# Changing a nanobody's interface with a Thermoproteus PaREP1 protein

The target is a PaREP1 domain containing protein from Thermoproteus.

Target sequence: MVCERWERLMQQAERQGNKGKALEFKEKLVECLVYQTRSLVAERRLDEAEALIKQGRDVAKKYGIEELSFHLDLAEREIKAIRERRAKATAQSS

Starting nanobody, numbered sequentially along the chain: DVQLVESGGGLVQPGGSLRLSCAASESISSSRFLAWYRQGPGEQRELVAVIYNPDDTNYADSVKGRFTISRDNAKNMVYLLMSNLRPEDTAVYYCNRIVGSPWGQGTQVTVSS

In silico complex, binder last:
Amino acid sequence: MVCERWERLMQQAERQGNKGKALEFKEKLVECLVYQTRSLVAERRLDEAEALIKQGRDVAKKYGIEELSFHLDLAEREIKAIRERRAKATAQSS
Amino acid sequence: DVQLVESGGGLVQPGGSLRLSCAASESISSSRFLAWYRQGPGEQRELVAVIYNPDDTNYADSVKGRFTISRDNAKNMVYLLMSNLRPEDTAVYYCNRIVGSPWGQGTQVTVSS
């Protein structure tokens, strides 16, 4: 699982009552998910990006991270736009 | 917790410009992601712009080419320069980090002919 190390560290810090470290690792988890998604989109690996977005939405729901959802929504809209441009170009050249 | 306070909103005519400011109560140099969001009348809050570092930004399609996000870590400030404003840009604008800060009260931008 992409970014799983940060989730494990966050959960461990939560079990130990270390709220400062838990928040730090939560931030790293979210940053990792957003950066990895952006990288996949930039490389036009769109199916992999969509799969990671699904994983990220589950993380956002599980931990109540509203901000993560907004950044994933932005990435998903970019993927849709890329696919629409490709479909339009193919139809016009047919 | 870092508190983020938005300012700079107002009433402008279509085609006008505004610069929104976001002041952080503590250093934001360790926060990699800072962003502006907005919520229009009867709408859900949406991401408008994000800055990952000075040369790495992203925008909602509806504002690309018109809005510019920037940050000044030394002053603990995030900015949103809005140009060529349209009635659909009318919203309460919020800035925030990617995790952990409560939403502020926001700053109202009203674009009305």
């Amino acid at each position: 699982m992409v970014c799983e190390r940060w989730e494990r560290l966050m959960q461990q810090a939560e079990r130990q009552g270390n709220k400062g470290k838990a928040l730090e690792f939560k931030e790293k988890l979210v940053e990792c998910l957003v950066y990895q998604t952006r990288s996949l989109v930039a490389e036009r690996r769109l199916d992999e990006a969509e799969a990671l977005i699904k994983q990220g939405r589950d993380v956002a729901k599980k931990y109540g991270i509203e901000e993560l959802s907004f950044h994933l929504d932005l990435a998903e809209r970019e993927i849709k736009a890329i696919r629409e441009r490709r479909a339009k170009a193919t139809a016009q050249s047919s | 917790d870092v508190q983020l306070v938005e300012s700079g909103g107002g009433l402008v005519q279509p085609g006008g410009s505004l610069r929104l400011s976001c002041a952080a109560s503590e250093s934001i140099s360790s926060s990699r992601f800072l962003a502006w969001y907005r919520q229009g009348p009867g709408e859900q809050r949406e991401l408008v712009a994000v800055i990952y570092n000075p040369d790495d930004t992203n925008y909602a399609d509806s504002v690309k080419g018109r809005f510019t996000i920037s940050r000044d870590n030394a002053k603990n400030m995030v900015y949103l320069l809005m140009s060529n404003l349209r009635p659909e840009d009318t919203a309460v604008y919020y800035c925030n980090r990617i995790v952990g800060s409560p939403w502020g009260q926001g700053t109202q931008v009203t674009v009305s002919s």

Every structure and outcome here reflects how a predictive model sees the interface, and none comes from an experiment.

## Trial 1

The starting nanobody is the first reference. Against it, Phe33Met in CDR1 with Asn58Ser in CDR2 leaves predicted stability about the same, so neither is kept. Phe33 rests on target Glu31 and Val34, whereas the flexible methionine reaches Val34, Tyr35 and His71. Ser58 still touches target Leu74 and adds a hydrogen bond to target Arg38, with no evident net benefit.

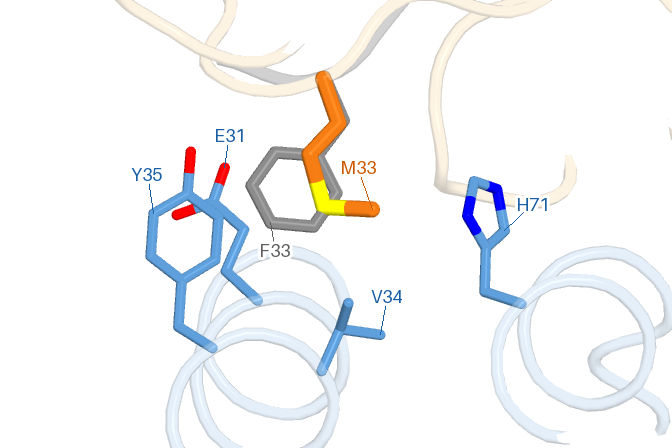
Phe33Met, with the old side chain gray, the new one orange, and target Glu31, Val34, Tyr35 and His71 blue. Throughout, dashed lines are the polar contacts of just the one model drawn; the description keeps to bonds found in a majority of the models.

## Trial 2

Phe33Gly with Arg97Tyr in CDR3 gives a large predicted loss, and the nanobody cannot be placed reliably. Glycine removes the ring that covered target Glu31 and Val34, while tyrosine removes a positive charge near target Glu67. Either change could be responsible.

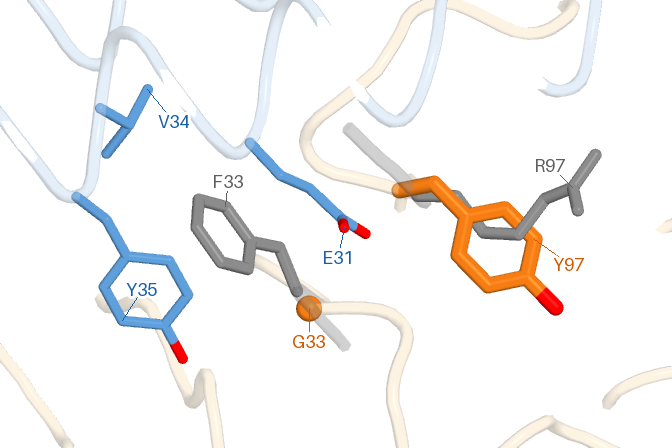
Phe33Gly and Arg97Tyr, laid onto the reference pose, with target Glu31, Val34 and Tyr35.

## Trial 3

Val50Trp in CDR2 with Gly100Met in CDR3 is predicted to destabilize the complex. Val50 fits against target His71, but tryptophan lies on target Arg38, and Met100 only grazes target Glu67. The nanobody shifts: its framework Tyr37 loses a hydrogen bond to His71, and its Leu47 leaves target Phe70 and His71. The indole is probably too large for valine's place.

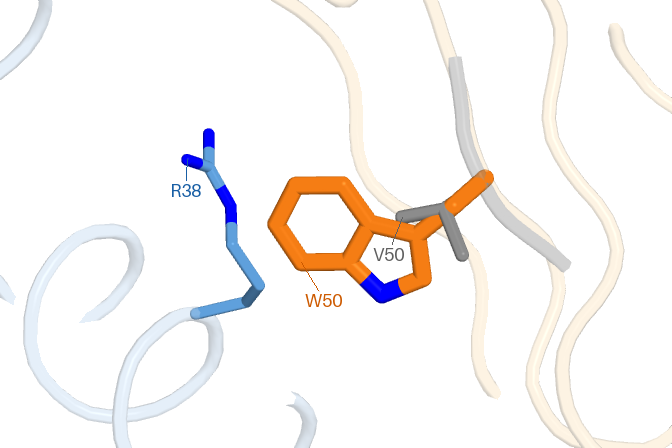
Val50Trp beside target Arg38, with the old binder laid onto the new pose.

## Trial 4

A large predicted loss follows Phe33Trp with Asp56Gly in CDR2. No dependable binding orientation emerges. Glycine cannot make Asp56's salt bridge to target Arg38, and tryptophan may crowd the surface around target Val34, but the trial does not separate these effects.

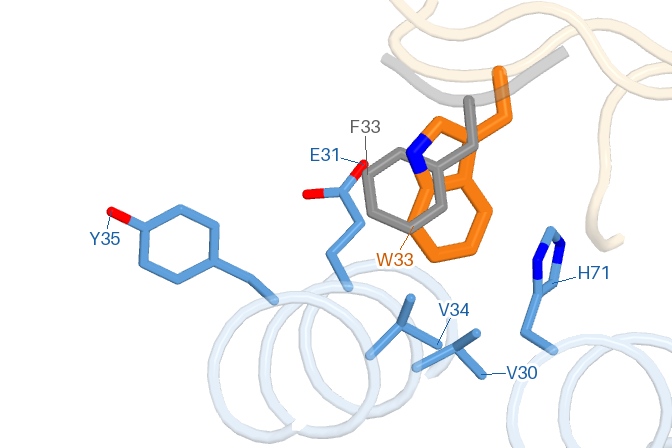
Phe33Trp with target Val30, Glu31, Val34, Tyr35 and His71.

## Trial 5

Phe33Leu with Pro54Gly in CDR2 is predicted to be roughly neutral, and the reference stands. Leucine keeps the contact with target Val34 and trades Glu31 for His71, suggesting that position 33 need not be aromatic. Neither proline nor glycine at 54 engages the target consistently.

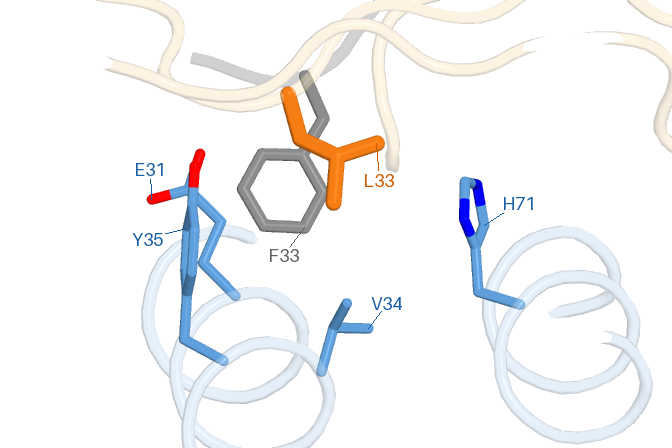
Phe33Leu with target Glu31, Val34, Tyr35 and His71.

## Trial 6

The CDR3 changes Ile98Trp and Val99Tyr bring a predicted loss. Ile98 sits against target Val30 and His71, while tryptophan lies on Glu27 instead. Tyr99 keeps target Val30 but exchanges Lys26 and Glu27 for Ile65. Binder Tyr37 again loses its hydrogen bond to His71, so the larger rings may disturb how the framework sits.

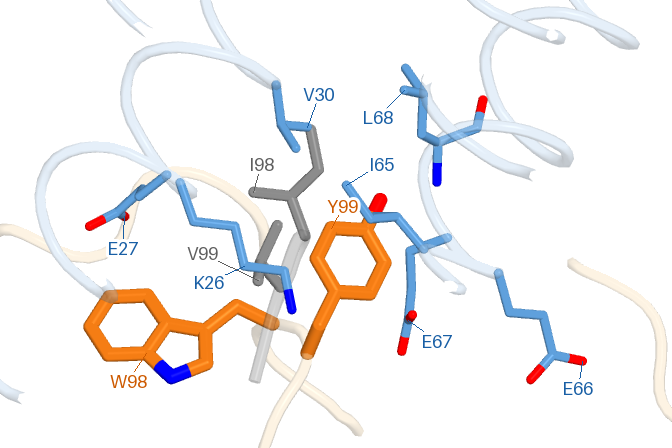
Ile98Trp and Val99Tyr with target Lys26, Glu27, Val30, Ile65, Glu66, Glu67 and Leu68.

## Trial 7

Thr57Gln in CDR2 and Ile98Tyr are together predicted to destabilize the complex. Position 57 gives up only a glancing contact with target Arg38. Tyr98, like tryptophan, leaves target Val30 and His71 for Glu27, which suggests that a large ring does not fit where isoleucine does.

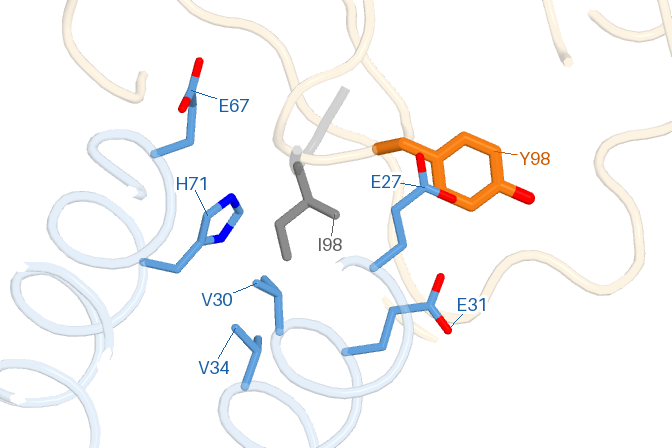
Ile98Tyr with target Glu27, Val30, Glu31, Val34, Glu67 and His71.

## Trial 8

Phe33Met with Ile98Pro yields a predicted gain and becomes the reference. Met33 retains phenylalanine's contacts with target Glu31 and Val34 and adds Tyr35 and His71. The compact Pro98 keeps target Val30 but releases His71. Target Tyr35 also meets binder Tyr52 and forms a backbone hydrogen bond with binder Asn53. Methionine brings no gain in trial 1, so the benefit may come from proline or from the pairing.

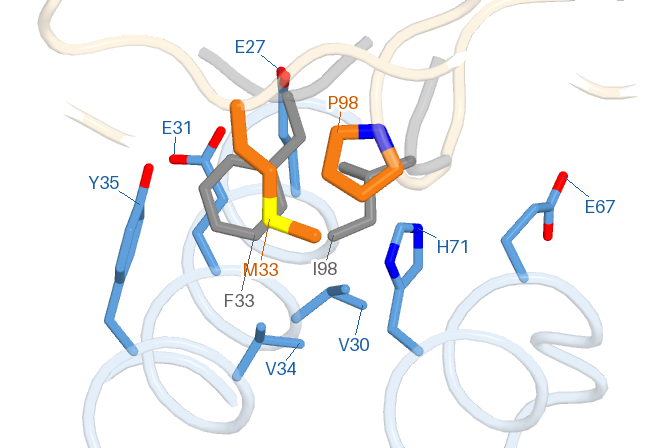
Ile98Pro and Phe33Met with target Glu27, Val30, Glu31, Val34, Tyr35, Glu67 and His71.

## Trial 9

Ser31Ile in CDR1 with Pro54Asp is predicted to stabilize the complex, and both are carried forward. Neither old residue has a steady partner. Ile31 merely brushes target Glu27, and Asp54 makes no lasting contact. Elsewhere, binder Tyr52 gains a hydrogen bond to target Arg38, while binder Arg97 comes away from Glu27. These contacts do not clearly explain the gain.

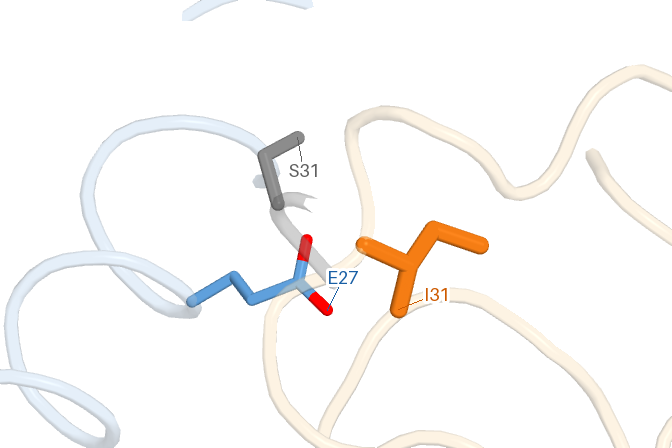
Ser31Ile near target Glu27, with the old binder laid onto the new pose.

## Trial 10

Asn53Ser in CDR2, with Pro98Gly and Ser101Arg in CDR3, gives a predicted gain, and all three enter the reference. In the preceding design, neither Asn53 nor Ser101 holds a steady contact. Ser53 now hydrogen bonds to target Tyr35 through both backbone and side chain. Arg101 lies along target Leu23 and Glu27 and forms a salt bridge with the glutamate.

Gly98 trades proline's contact with target Val30 for a backbone hydrogen bond to His71, perhaps because glycine frees the loop to approach. Binder Asp54 also now pairs with target Arg38. No single change can be given the credit.

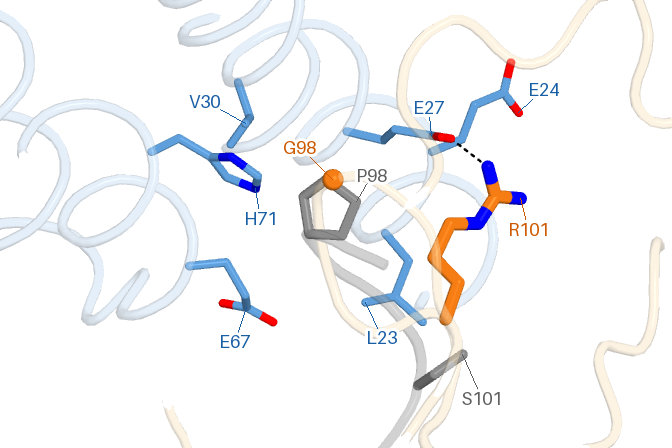
Pro98Gly and Ser101Arg with target Leu23, Glu24, Glu27, Val30, Glu67 and His71.

## Trial 11

Arg32Ser in CDR1, Asp56Glu and Asn58Arg are predicted to destabilize the complex greatly. Ser32 preserves arginine's contacts with target Glu31 and Tyr35, including the backbone hydrogen bond. The longer Glu56, however, loses the salt bridge to target Arg38. Arg58 keeps target Leu74 and pairs with Glu78, but brings its positive charge close to Arg38. Poorer charge matching there is a plausible cause.

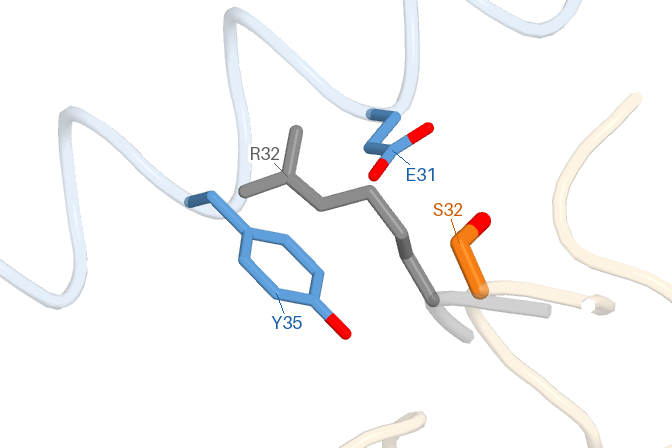
Arg32Ser with target Glu31 and Tyr35.

## Trial 12

Arg32Asn with Tyr52Leu in CDR2 produces a large predicted loss. Asn32 keeps target Glu31 but loses both packing and the backbone hydrogen bond with Tyr35. Leu52 touches Tyr35 but no longer reaches target Arg38. The nanobody moves, its Met33 leaves Glu31 and Tyr35, and its Tyr37 loses the bond to target His71. One or both of the replaced residues may help set the orientation.

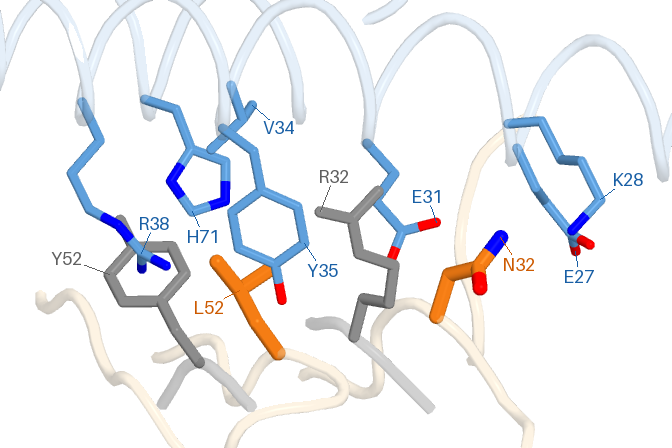
Tyr52Leu and Arg32Asn with target Glu27, Lys28, Glu31, Val34, Tyr35, Arg38 and His71.

## Trial 13

For Asn58Ser with Val99Gly, the result is a predicted loss. Ser58 retains target Leu74, but Gly99 only skims the surface where valine covers target Glu27 and Val30. The neighboring Gly98 also loses its hydrogen bond to target His71. Since serine at 58 is tolerated in trial 1, the missing valine is the likelier cause.

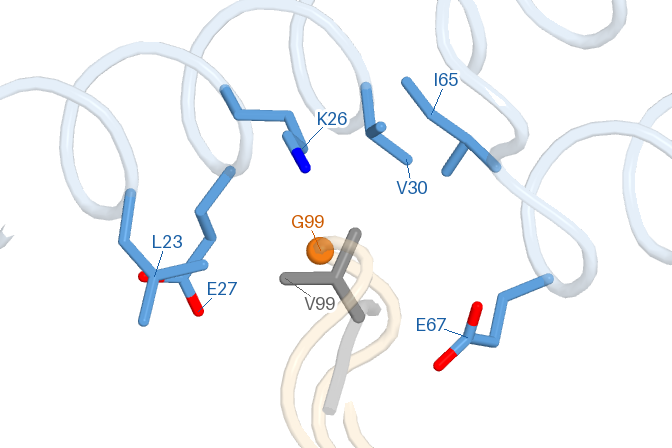
Val99Gly with target Leu23, Lys26, Glu27, Val30, Ile65 and Glu67.

## Trial 14

Ile31Thr, Asn58Ser and Gly98Ile together cause a large predicted loss. Thr31 gives up a faint contact with target Glu27, and Ser58 hardly reaches target Leu74. Ile98 rests on target Val30 and His71 but lacks glycine's backbone hydrogen bond, and binder Asp54 loses its salt bridge to target Arg38. The added packing apparently does not make up for what is lost.

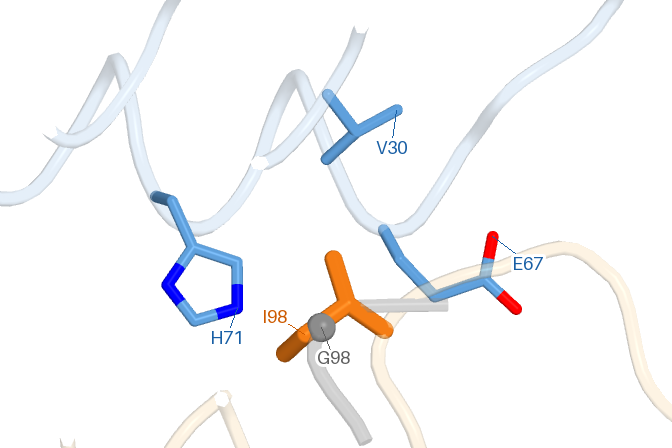
Gly98Ile with target Val30, Glu67 and His71.

## Trial 15

Met33Ile, Tyr52Arg and Asn58Gly are predicted to destabilize the complex severely. The nanobody's placement is too uncertain to assign new contacts. Branched isoleucine may not match methionine's reach, arginine puts a positive charge where tyrosine met target Arg38, and glycine removes the side chain on target Leu74.

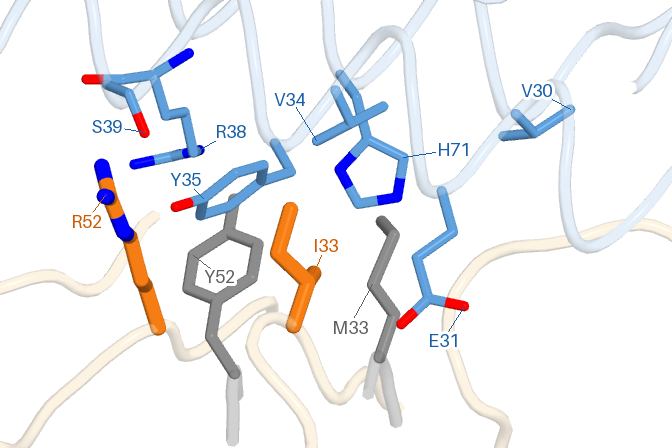
Met33Ile and Tyr52Arg with target Val30, Glu31, Val34, Tyr35, Arg38, Ser39 and His71.

## Trial 16

Combining Met33Phe, Asp54Ala and Asn58Val leads to a large predicted loss. Phenylalanine keeps target Glu31 and His71 but exchanges Val34 and Tyr35 for Val30. Alanine removes a salt bridge to target Arg38, while Val58 still touches target Leu74. Binder Gly98 also loses its bond to His71, so several effects may add up.

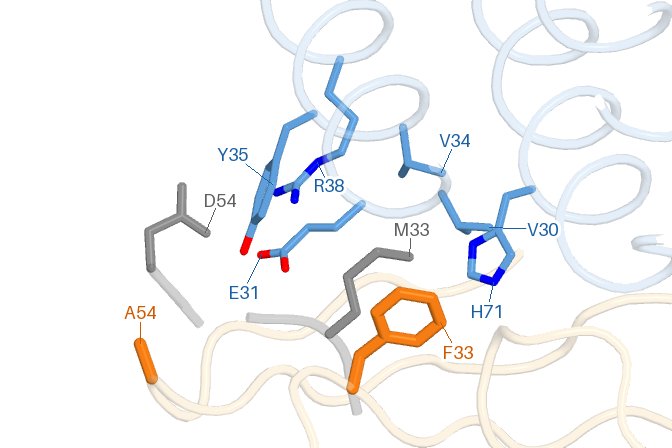
Met33Phe and Asp54Ala with target Val30, Glu31, Val34, Tyr35, Arg38 and His71.

## What the predictions favor

The best design is that of trial 10, a large predicted gain over the start, with a confidently modelled interface. It carries Ser31Ile, Phe33Met, Asn53Ser, Pro54Asp, Ile98Gly and Ser101Arg.

Final sequence: DVQLVESGGGLVQPGGSLRLSCAASESISSIRMLAWYRQGPGEQRELVAVIYSDDDTNYADSVKGRFTISRDNAKNMVYLLMSNLRPEDTAVYYCNRGVGRPWGQGTQVTVSS

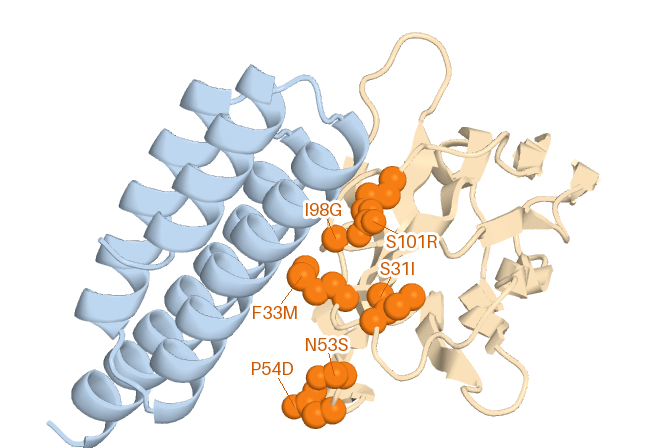
The final complex, with the target pale blue, the binder pale orange and side chains that differ from the start as orange spheres.

Every trial combines changes, so the preferences at single positions are inferences. In CDR1, the predictions favor a flexible hydrophobic residue at 33, where methionine spans target Glu31, Val34, Tyr35 and His71, alongside Arg32. In CDR2, they favor an aromatic Tyr52 and a small polar Ser53 against target Tyr35, with aspartates at 54 and 56 facing target Arg38.

In CDR3, they favor glycine at 98 for a backbone hydrogen bond to target His71, a small hydrophobic Val99 on target Val30, and arginines at 97 and 101 beside target Glu27. The framework contributes too: Tyr37 bonds to His71, and Leu47 covers target Phe70, His71 and Leu74.

The predictions argue against large rings at binder positions 50, 98 and 99, glycine at 33 or 99, and tryptophan at 33. They also disfavor replacing either aspartate or adding positive charge near target Arg38.